A phenylalanine near the start of a helix was the landmark of this site, a flat, oily ring with binder side chains gathered around it. It belonged to the target, a DUF3793 domain-containing protein from Acidaminococcus, and the binder was a helical miniprotein of 63 residues. Every structure and binding outcome here was predicted by computer, and none was measured in the lab.

Target sequence: MERLLEMELVRQCAPTLAGLKAASLFRFVFPPLVSPFALISRIAIRLAKRNLFLEMLSFDMVKRSGLLFVYRPCHLDRIMKEDGVPEFFSSLGYTGSHWQDHLTEISLRLAKRASFPHEIGVLLDYPLDDVKAYMASPKEKGLCSGCWKAYTNPARARHFFEKCQKCTRVYCECYAQGSPLERLLVA

Starting binder: SDPDDPDTEEGQKELNRLIDQLAEIAERKAAESGDPEPMIRAFRIATFAFKRNKISGLRALLA

Here is the predicted structure of the unmutated complex.
């Protein structure tokens, strides 16, 4: 029920819940007889009290699997103002001016199944140059890997990956010891 | 107390009722069509009400 989704939020989104990252993306398989809409709505309302928001970008009706995007609007606003980001989305055929327009288009592209819209990585707080490099040569080895495959600035990427891994460990331990989800949400 | 405040007992009851109604409609449409789009669209629209902390916005979706 709500506790299963809470546990996955802590496991998959801890850096975003902690305010270290703009957004996280994860897949959740809904138990039988549980309303996916009702479950994610009840959690989304609790997140919204801390300026965290949830969107379901796609849903597989056979597997009962949703692709969930957890994010902070102010961080997405910052990302959209970074050098080259608006032009990058425009070059990929995105026509809106706001990250909400981009999420809607990403959801449509996910439904088409032609290819995964890897450009979402920019909204996940991945460096633009690493997203570009991955899309150009997705099979090429990066310099290091974690939340994303880093092709540039490996020392900075490793530091960030380590920080996120530590955050995730601490958050999972706190939740397992009985901390309510709300205590783990940085406003 | 604000009837649009989900932290009140009255607001919480109304919020849960509206969520259950939206869930039934959206998921039934998805099941009937075999397409998840009605559910994804309904949740995307409902998200505006969540962001604005407005029970009245959810109520309007059912009208």
């Amino acid at each position: 029920m709500e506790r299963l989704l809470e546990m996955e939020l802590v496991r998959q989104c801890a850096p975003t819940l902690a305010g270290l990252k703009a957004a996280s993306l994860f897949r959740f398989v809904f138990p039988p007889l549980v309303s996916p809409f009702a479950l994610i709505s009840r959690i989304a309302i609790r997140l919204a009290k801390r300026n965290l928001f949830l969107e379901m970008l796609s849903f597989d009706m056979v597997k009962r699997s949703g692709l969930l995007f957890v994010y902070r609007p102010c961080h997405l606003d910052r990302i959209m103002k970074e050098d080259g980001v608006p032009e990058f989305f425009s070059s990929l055929g995105y026509t809106g001016s706001h990250w909400q327009d981009h999420l809607t288009e990403i959801s449509l592209r996910l439904a088409k199944r032609a290819s995964f819209p890897h450009e979402i990585g920019v909204l996940l707080d991945y460096p633009l140059d690493d997203v570009k490099a991955y899309m150009a040569s997705p099979k090429e080895k990066g310099l290091c890997s974690g939340c994303w495959k880093a092709y540039t600035n490996p020392a900075r990427a490793r530091h960030f990956f380590e920080k996120c891994q530590k955050c995730t460990r601490v958050y999972c331990e706190c939740y397992a010891q009985g901390s309510p989800l709300e205590r783990l949400l940085v406003a | 107390s604000d009837p649009d405040d989900p932290d009140t007992e009255e607001g919480q009851k109304e919020l849960n009722r509206l969520i259950d109604q939206l869930a039934e409609i959206a998921e039934r449409k998805a099941a009937e069509s075999g397409d998840p789009e009605p559910m994804i669209r309904a949740f995307r629209i409902a998200t505006f009400a969540f962001k604005r902390n407005k029970i009245s916005g959810l109520r309007a979706l059912l009208a």

In the starting model, the binder's first two helices shared that ring, target Phe37. The first ran along the target helix toward Ile45, while the second also reached the target's strands around Phe53 and Phe59. Each step applied mutations to the running best, initially this starting design.

Step 1 combined p.Leu22Pro, p.Ala23Arg and p.Ala30Leu in the binder's first helix, and the result was predicted to bind far worse. Binder Leu22 had rested against target Phe37, Ala23 against target Phe37 and Ala38, and Ala30 against target Met61. The mutant could not be placed reliably, so its contacts were unknown. Proline tends to break helices, and arginine needs far more room than alanine, which made both plausible culprits.

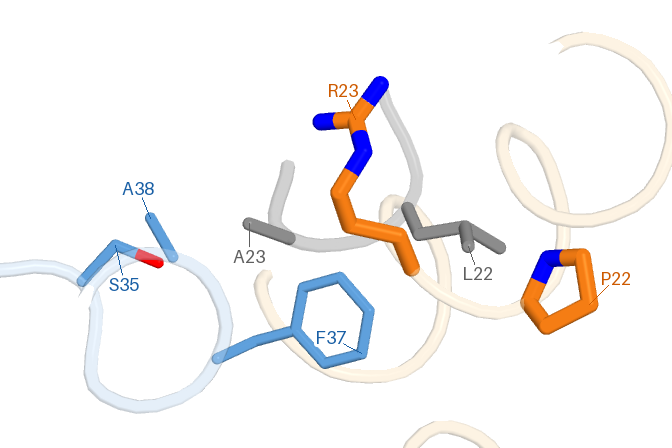
The binder mutations p.Ala23Arg and p.Leu22Pro near target Ser35, Phe37 and Ala38, with old side chains in gray, new ones in orange and target residues in blue. Only one of the repeated predictions is pictured each time, with dashes for its possible hydrogen bonds; the description keeps to bonds found in a majority of the models.

Step 2 tried p.Asp20Glu, p.Asp35Leu and p.Lys51Phe, a set the calculation strongly disfavored. Binder Asp20, in the first helix, had formed a salt bridge with target Arg42. Asp35, in a binder loop, had grazed target Met61, and Lys51, in the second helix, had leaned on target Phe53. No trustworthy arrangement emerged. Lengthening the acid may have disturbed its pairing, or leucine may have suited the loop poorly, but the effects could not be separated.

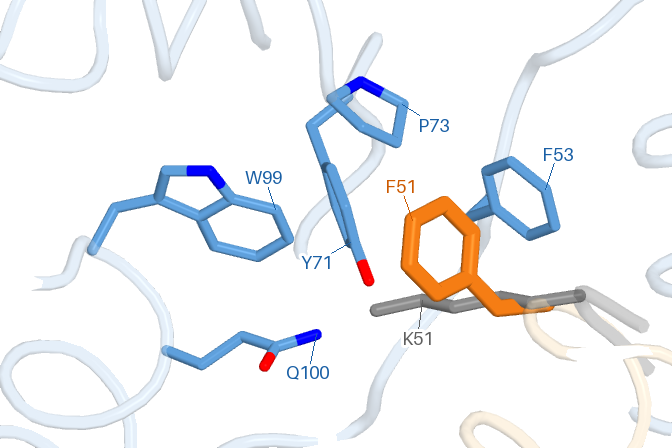
The binder's p.Lys51Phe mutation with target Phe53, Tyr71, Pro73, Trp99 and Gln100.

Step 3 made p.Lys51Trp alone, and this design was predicted to bind better. Like the lysine, the tryptophan lay against target Phe53. Its broad ring may have covered that aromatic neighbor more effectively in this setting, although it found no new partner. Next door, binder Phe50 lost touch with target Ser41 and Ala44. The Trp51 design became the running best.

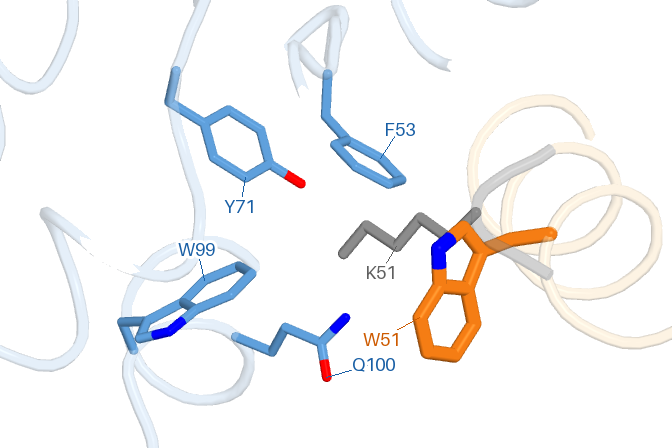
The binder's p.Lys51Trp mutation with target Phe53, Tyr71, Trp99 and Gln100.

Step 4 brought p.Asn16Leu, p.Gly34Lys and p.Phe50Met, and predicted binding became far worse. In the binder's first helix, Asn16 had hydrogen-bonded to target Arg42; leucine, whose side chain cannot do that, settled against target Ile45. Binder loop position 34 only skimmed target Met61 before and after, while Met50 in the second helix kept target Ile45 and added Ala44. Some contacts formed elsewhere, but binder Asp7 lost its salt bridge to target Lys49, and binder Ile19 and Ala26 came away from target Ala38 and Phe37, respectively. Losses around the first helix may have outweighed the gains.

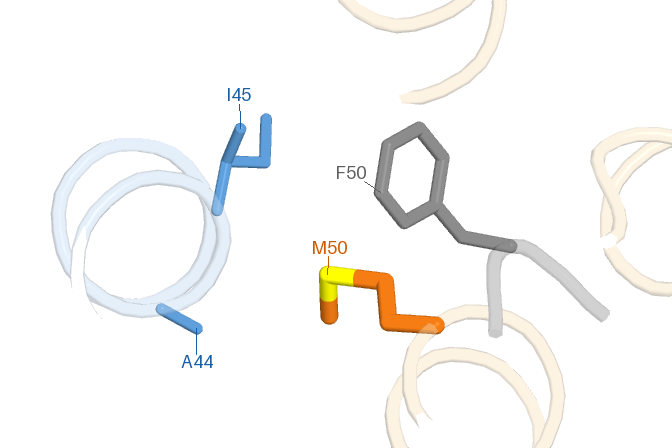
The binder's p.Phe50Met mutation beside target Ala44 and Ile45.

Step 5, p.Arg59Ser in the binder's third helix, was heavily disfavored by the calculation. Neither residue held a lasting contact with the target, and the only loss was between binder Phe43 and target Leu54. The contacts did not explain so large a drop.

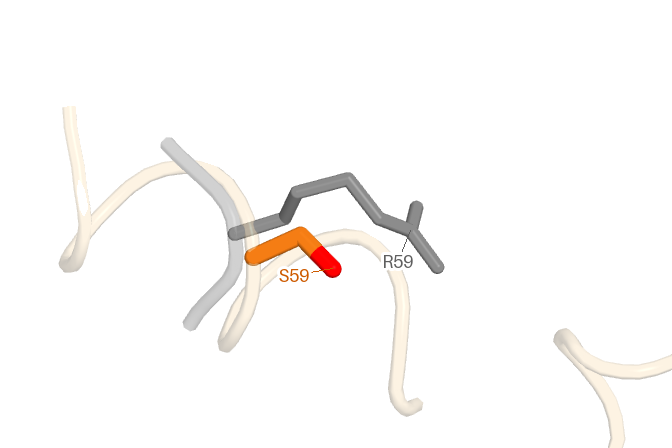
The binder's p.Arg59Ser mutation, with no target residue near enough to draw.

Step 6 grouped p.Asn16Glu, p.Phe43Leu and p.Arg44Glu, giving a design predicted to bind much worse. Binder Asn16 had bonded to target Arg42. In the second helix, Phe43 had spread across target Phe37, Ile40, Ser41, Ala44 and Leu54, and binder Arg44 had made a salt bridge with target Glu55. The model found no dependable position for the mutant. Turning Arg44 into an acid facing another acid was a likely liability, though it was not tested alone.

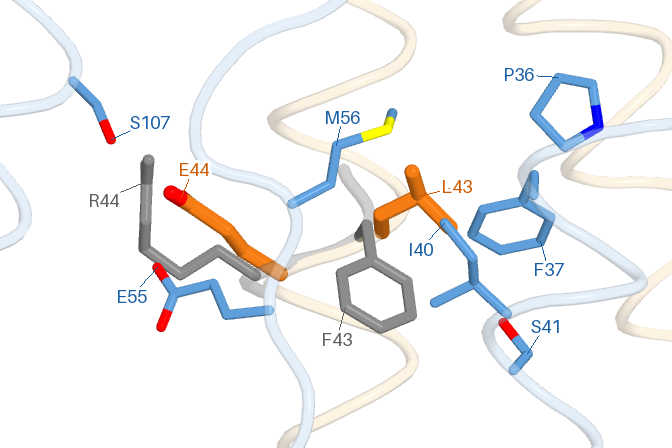
The binder's p.Phe43Leu and p.Arg44Glu mutations among target residues including Phe37, Ile40, Ser41 and Glu55.

Step 7 introduced p.Ala23Gly, p.Phe43Ile and p.Trp51Lys, which together were disfavored by the calculation. Without its methyl group, binder position 23 lost target Ala38 and scarcely reached Phe37. Binder Ile43 kept target Phe37 and Ile40 and added Met56, but gave up Ser41, Ala44 and Leu54. Binder Lys51 stayed on target Phe53 and hydrogen-bonded to target Asn51. The polar links from binder Asp7 and Asn16 to target Lys49 and Arg42 also disappeared, so the cost may have come from how the combination seated the binder.

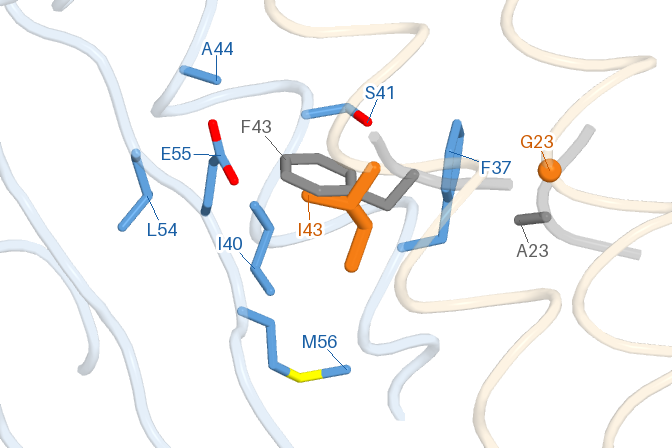
The binder's p.Phe43Ile and p.Ala23Gly mutations among target residues including Phe37, Ile40, Leu54 and Met56.

Step 8 joined p.Asp35Asn, p.Phe43Ile and p.Phe48His, and the calculation favored the result. Binder Asn35 brushed target Met61 just as the aspartate had, but without the negative charge. Binder Ile43 held a smaller patch than the phenylalanine, keeping target Phe37 and Ile40, both natural partners for a branched hydrocarbon. Farther along the second helix, Phe48 had touched target Gln100, whereas His48 lay against target Phe53. Binder Met39 shifted from target Phe37 and Met56 to target Pro36. The ring contact at Phe53 or the altered loop charge may have helped, but no mutation could claim the gain alone. All three joined Trp51 in the running best.

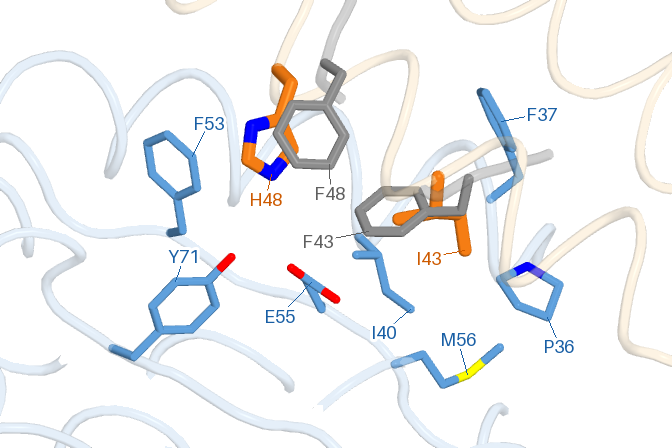
The binder's p.Phe43Ile and p.Phe48His mutations among target residues including Pro36, Phe37, Ile40 and Phe53.

Step 9 applied p.Glu37Leu, p.Ala46Thr and p.Trp51Lys, all in the second helix, and the design was predicted to bind better. Binder Glu37 had lacked a consistent partner, but leucine reached Ser107 and Ala111 on another target helix, where small side chains plausibly left room for it. Binder Thr46 lightly touched target Ser41 as well as the Phe37 that alanine had grazed. Binder Lys51 left target Phe53 to lie along target Ala48, hydrogen-bonding to its backbone and to target Asn51, a job suited to a long chain with an amine tip.

Meanwhile, binder Met39 traded target Pro36 for Phe37, binder Arg44 gained a hydrogen bond to target Thr104, and binder Thr47 met target Phe53. The wider footprint may have accounted for the gain, which did not establish that lysine by itself beat tryptophan. All three mutations entered the running best, undoing step 3.

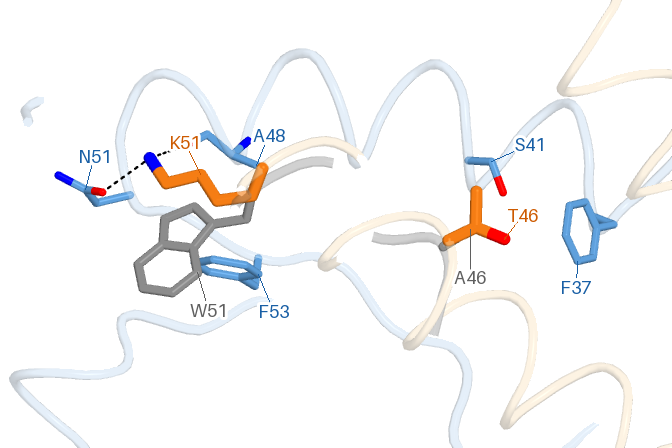
The binder's p.Trp51Lys and p.Ala46Thr mutations with target Phe37, Ser41, Ala48, Asn51 and Phe53.

Step 10 tested p.Ala23Gly by itself, and predicted binding was about the same. The glycine again lost target Ala38 and most of its hold on Phe37, while binder Ile19 picked up target Phe37 and binder Met39 reached target Pro36. These additions may have made up for the missing methyl group. The running best kept alanine.

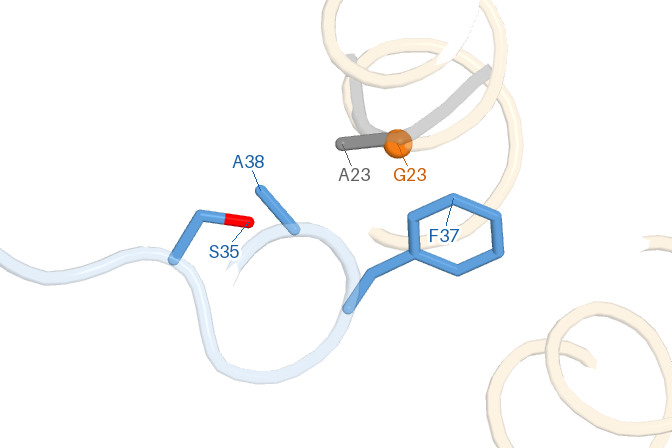
The binder's p.Ala23Gly mutation near target Ser35, Phe37 and Ala38.

Step 11, p.Asp2Glu, was neither favored nor disfavored by the calculation. In the binder's opening loop, neither acid engaged the target steadily, so a little extra length apparently mattered little. Asp2 stayed.

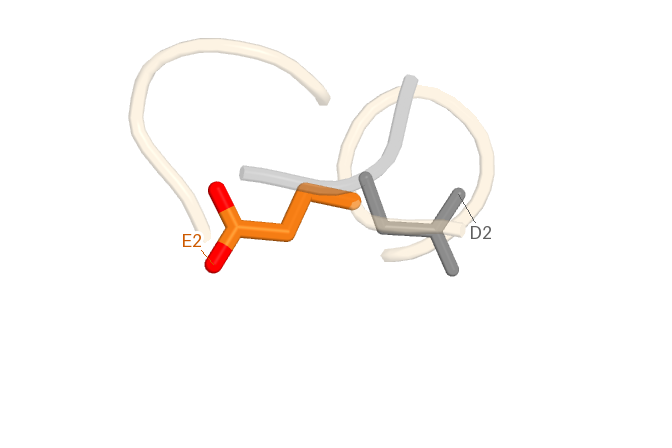
The binder's p.Asp2Glu mutation, with no target residue within drawing range.

Step 12 made p.Glu10Ala and left predicted binding essentially level. This first-helix position had no regular target partner in either form, and its charge seemed dispensable. The mutation was not carried forward.

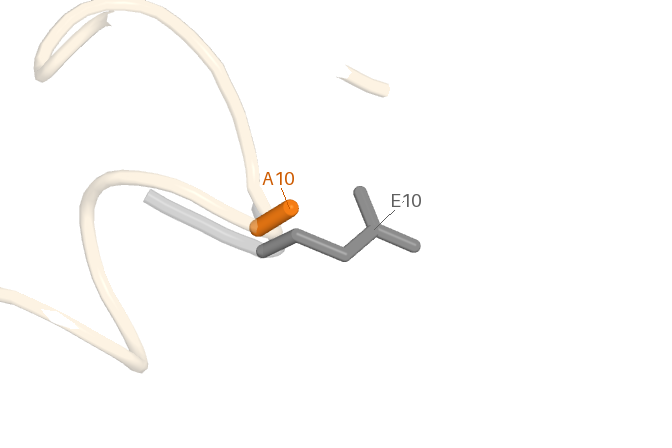
The binder's p.Glu10Ala mutation, too far from the target for any of its residues to appear.

Step 13 tried p.Ala26Phe, and the design was predicted to bind about as well as the running best. Both side chains met target Phe37 from the first helix. The larger ring found no additional partner, suggesting that a methyl group was enough here, and Ala26 remained.

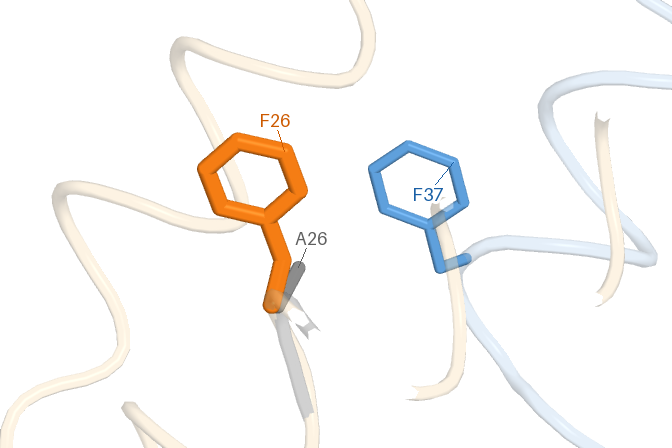
The binder's p.Ala26Phe mutation beside target Phe37.

Step 14, p.Pro38Ile, made no appreciable difference to predicted binding. Early in the binder's second helix, neither residue kept contact with the target. Neighboring Met39 gained target Pro36 without evident benefit, and the running best was unchanged.

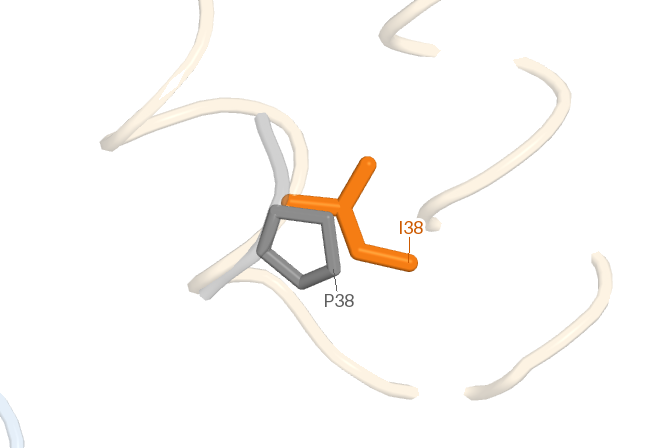
The binder's p.Pro38Ile mutation, with no target residue close enough to show.

Step 15 combined p.Leu22Ile, p.Asn35Asp and p.Thr46Ala, and the calculation disfavored them by a wide margin. Binder Ile22 still met target Phe37, binder Asp35 still skimmed target Met61, and binder Ala46 lost only a faint touch on target Ser41. Elsewhere, binder Ile43 gained target Met56, while binder Leu37 slipped off target Ala111. These modest shifts did not readily explain the size of the drop. Isoleucine's branching near the backbone may have fitted the helix less well, or reversing two previously retained mutations may have mattered.

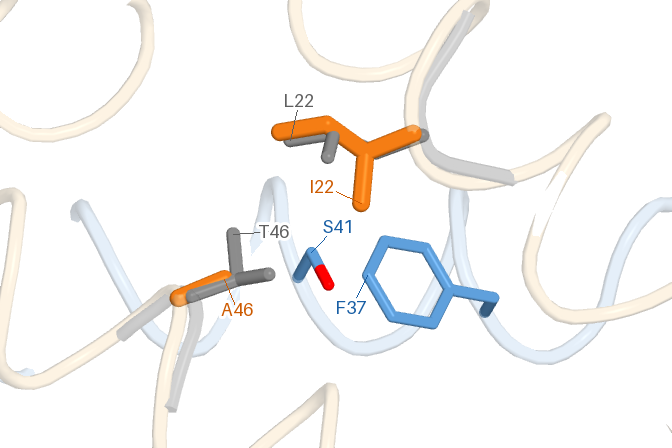
The binder's p.Leu22Ile and p.Thr46Ala mutations with target Phe37 and Ser41.

The best design overall came from step 9 and was predicted to bind far better than the start, with a confidently modelled interface. It carried p.Asp35Asn, p.Glu37Leu, p.Phe43Ile, p.Ala46Thr and p.Phe48His.

Final binder: SDPDDPDTEEGQKELNRLIDQLAEIAERKAAESGNPLPMIRAIRITTHAFKRNKISGLRALLA

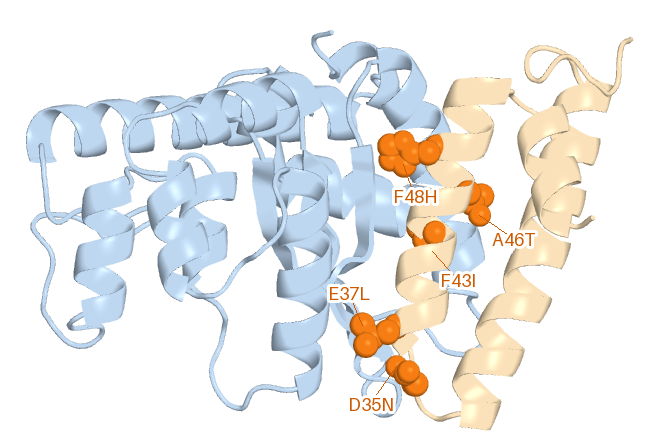
The whole final complex, with the target in pale blue, the binder in pale orange and side chains that differ from the start as orange spheres.

The predictions favored a binder that surrounded target Phe37 with nonpolar side chains, here Leu22, Ala23, Ala26, Met39, Ala42 and Ile43, and covered target Ile45 with binder Leu15, Ile19 and Phe50. Glycine at 23 or phenylalanine at 26 was tolerated alone but added nothing. The favored combinations also extended the second helix's reach, with a hydrophobic Leu37 against target Ser107 and Ala111, and Thr47 and the His48 ring against target Phe53. Binder position 51 could offer either a tryptophan to target Phe53 or a hydrogen-bonding lysine to target Ala48 and Asn51.

Around that core, the favored designs kept complementary polar groups: binder Asp7 for target Lys49, Asn16 and Asp20 for target Arg42, Glu27 for target Ser35 and the Phe37 backbone, and Arg44 for target Glu55 and Thr104. The calculation argued against serine at binder position 59, for unclear reasons. It also disfavored sets that put proline and bulky residues into the first helix, replaced the partners of target Arg42 or Glu55, or paired Ile22 with the loss of Asn35 and Thr46, though those warnings applied to whole combinations and not to any single mutation within them.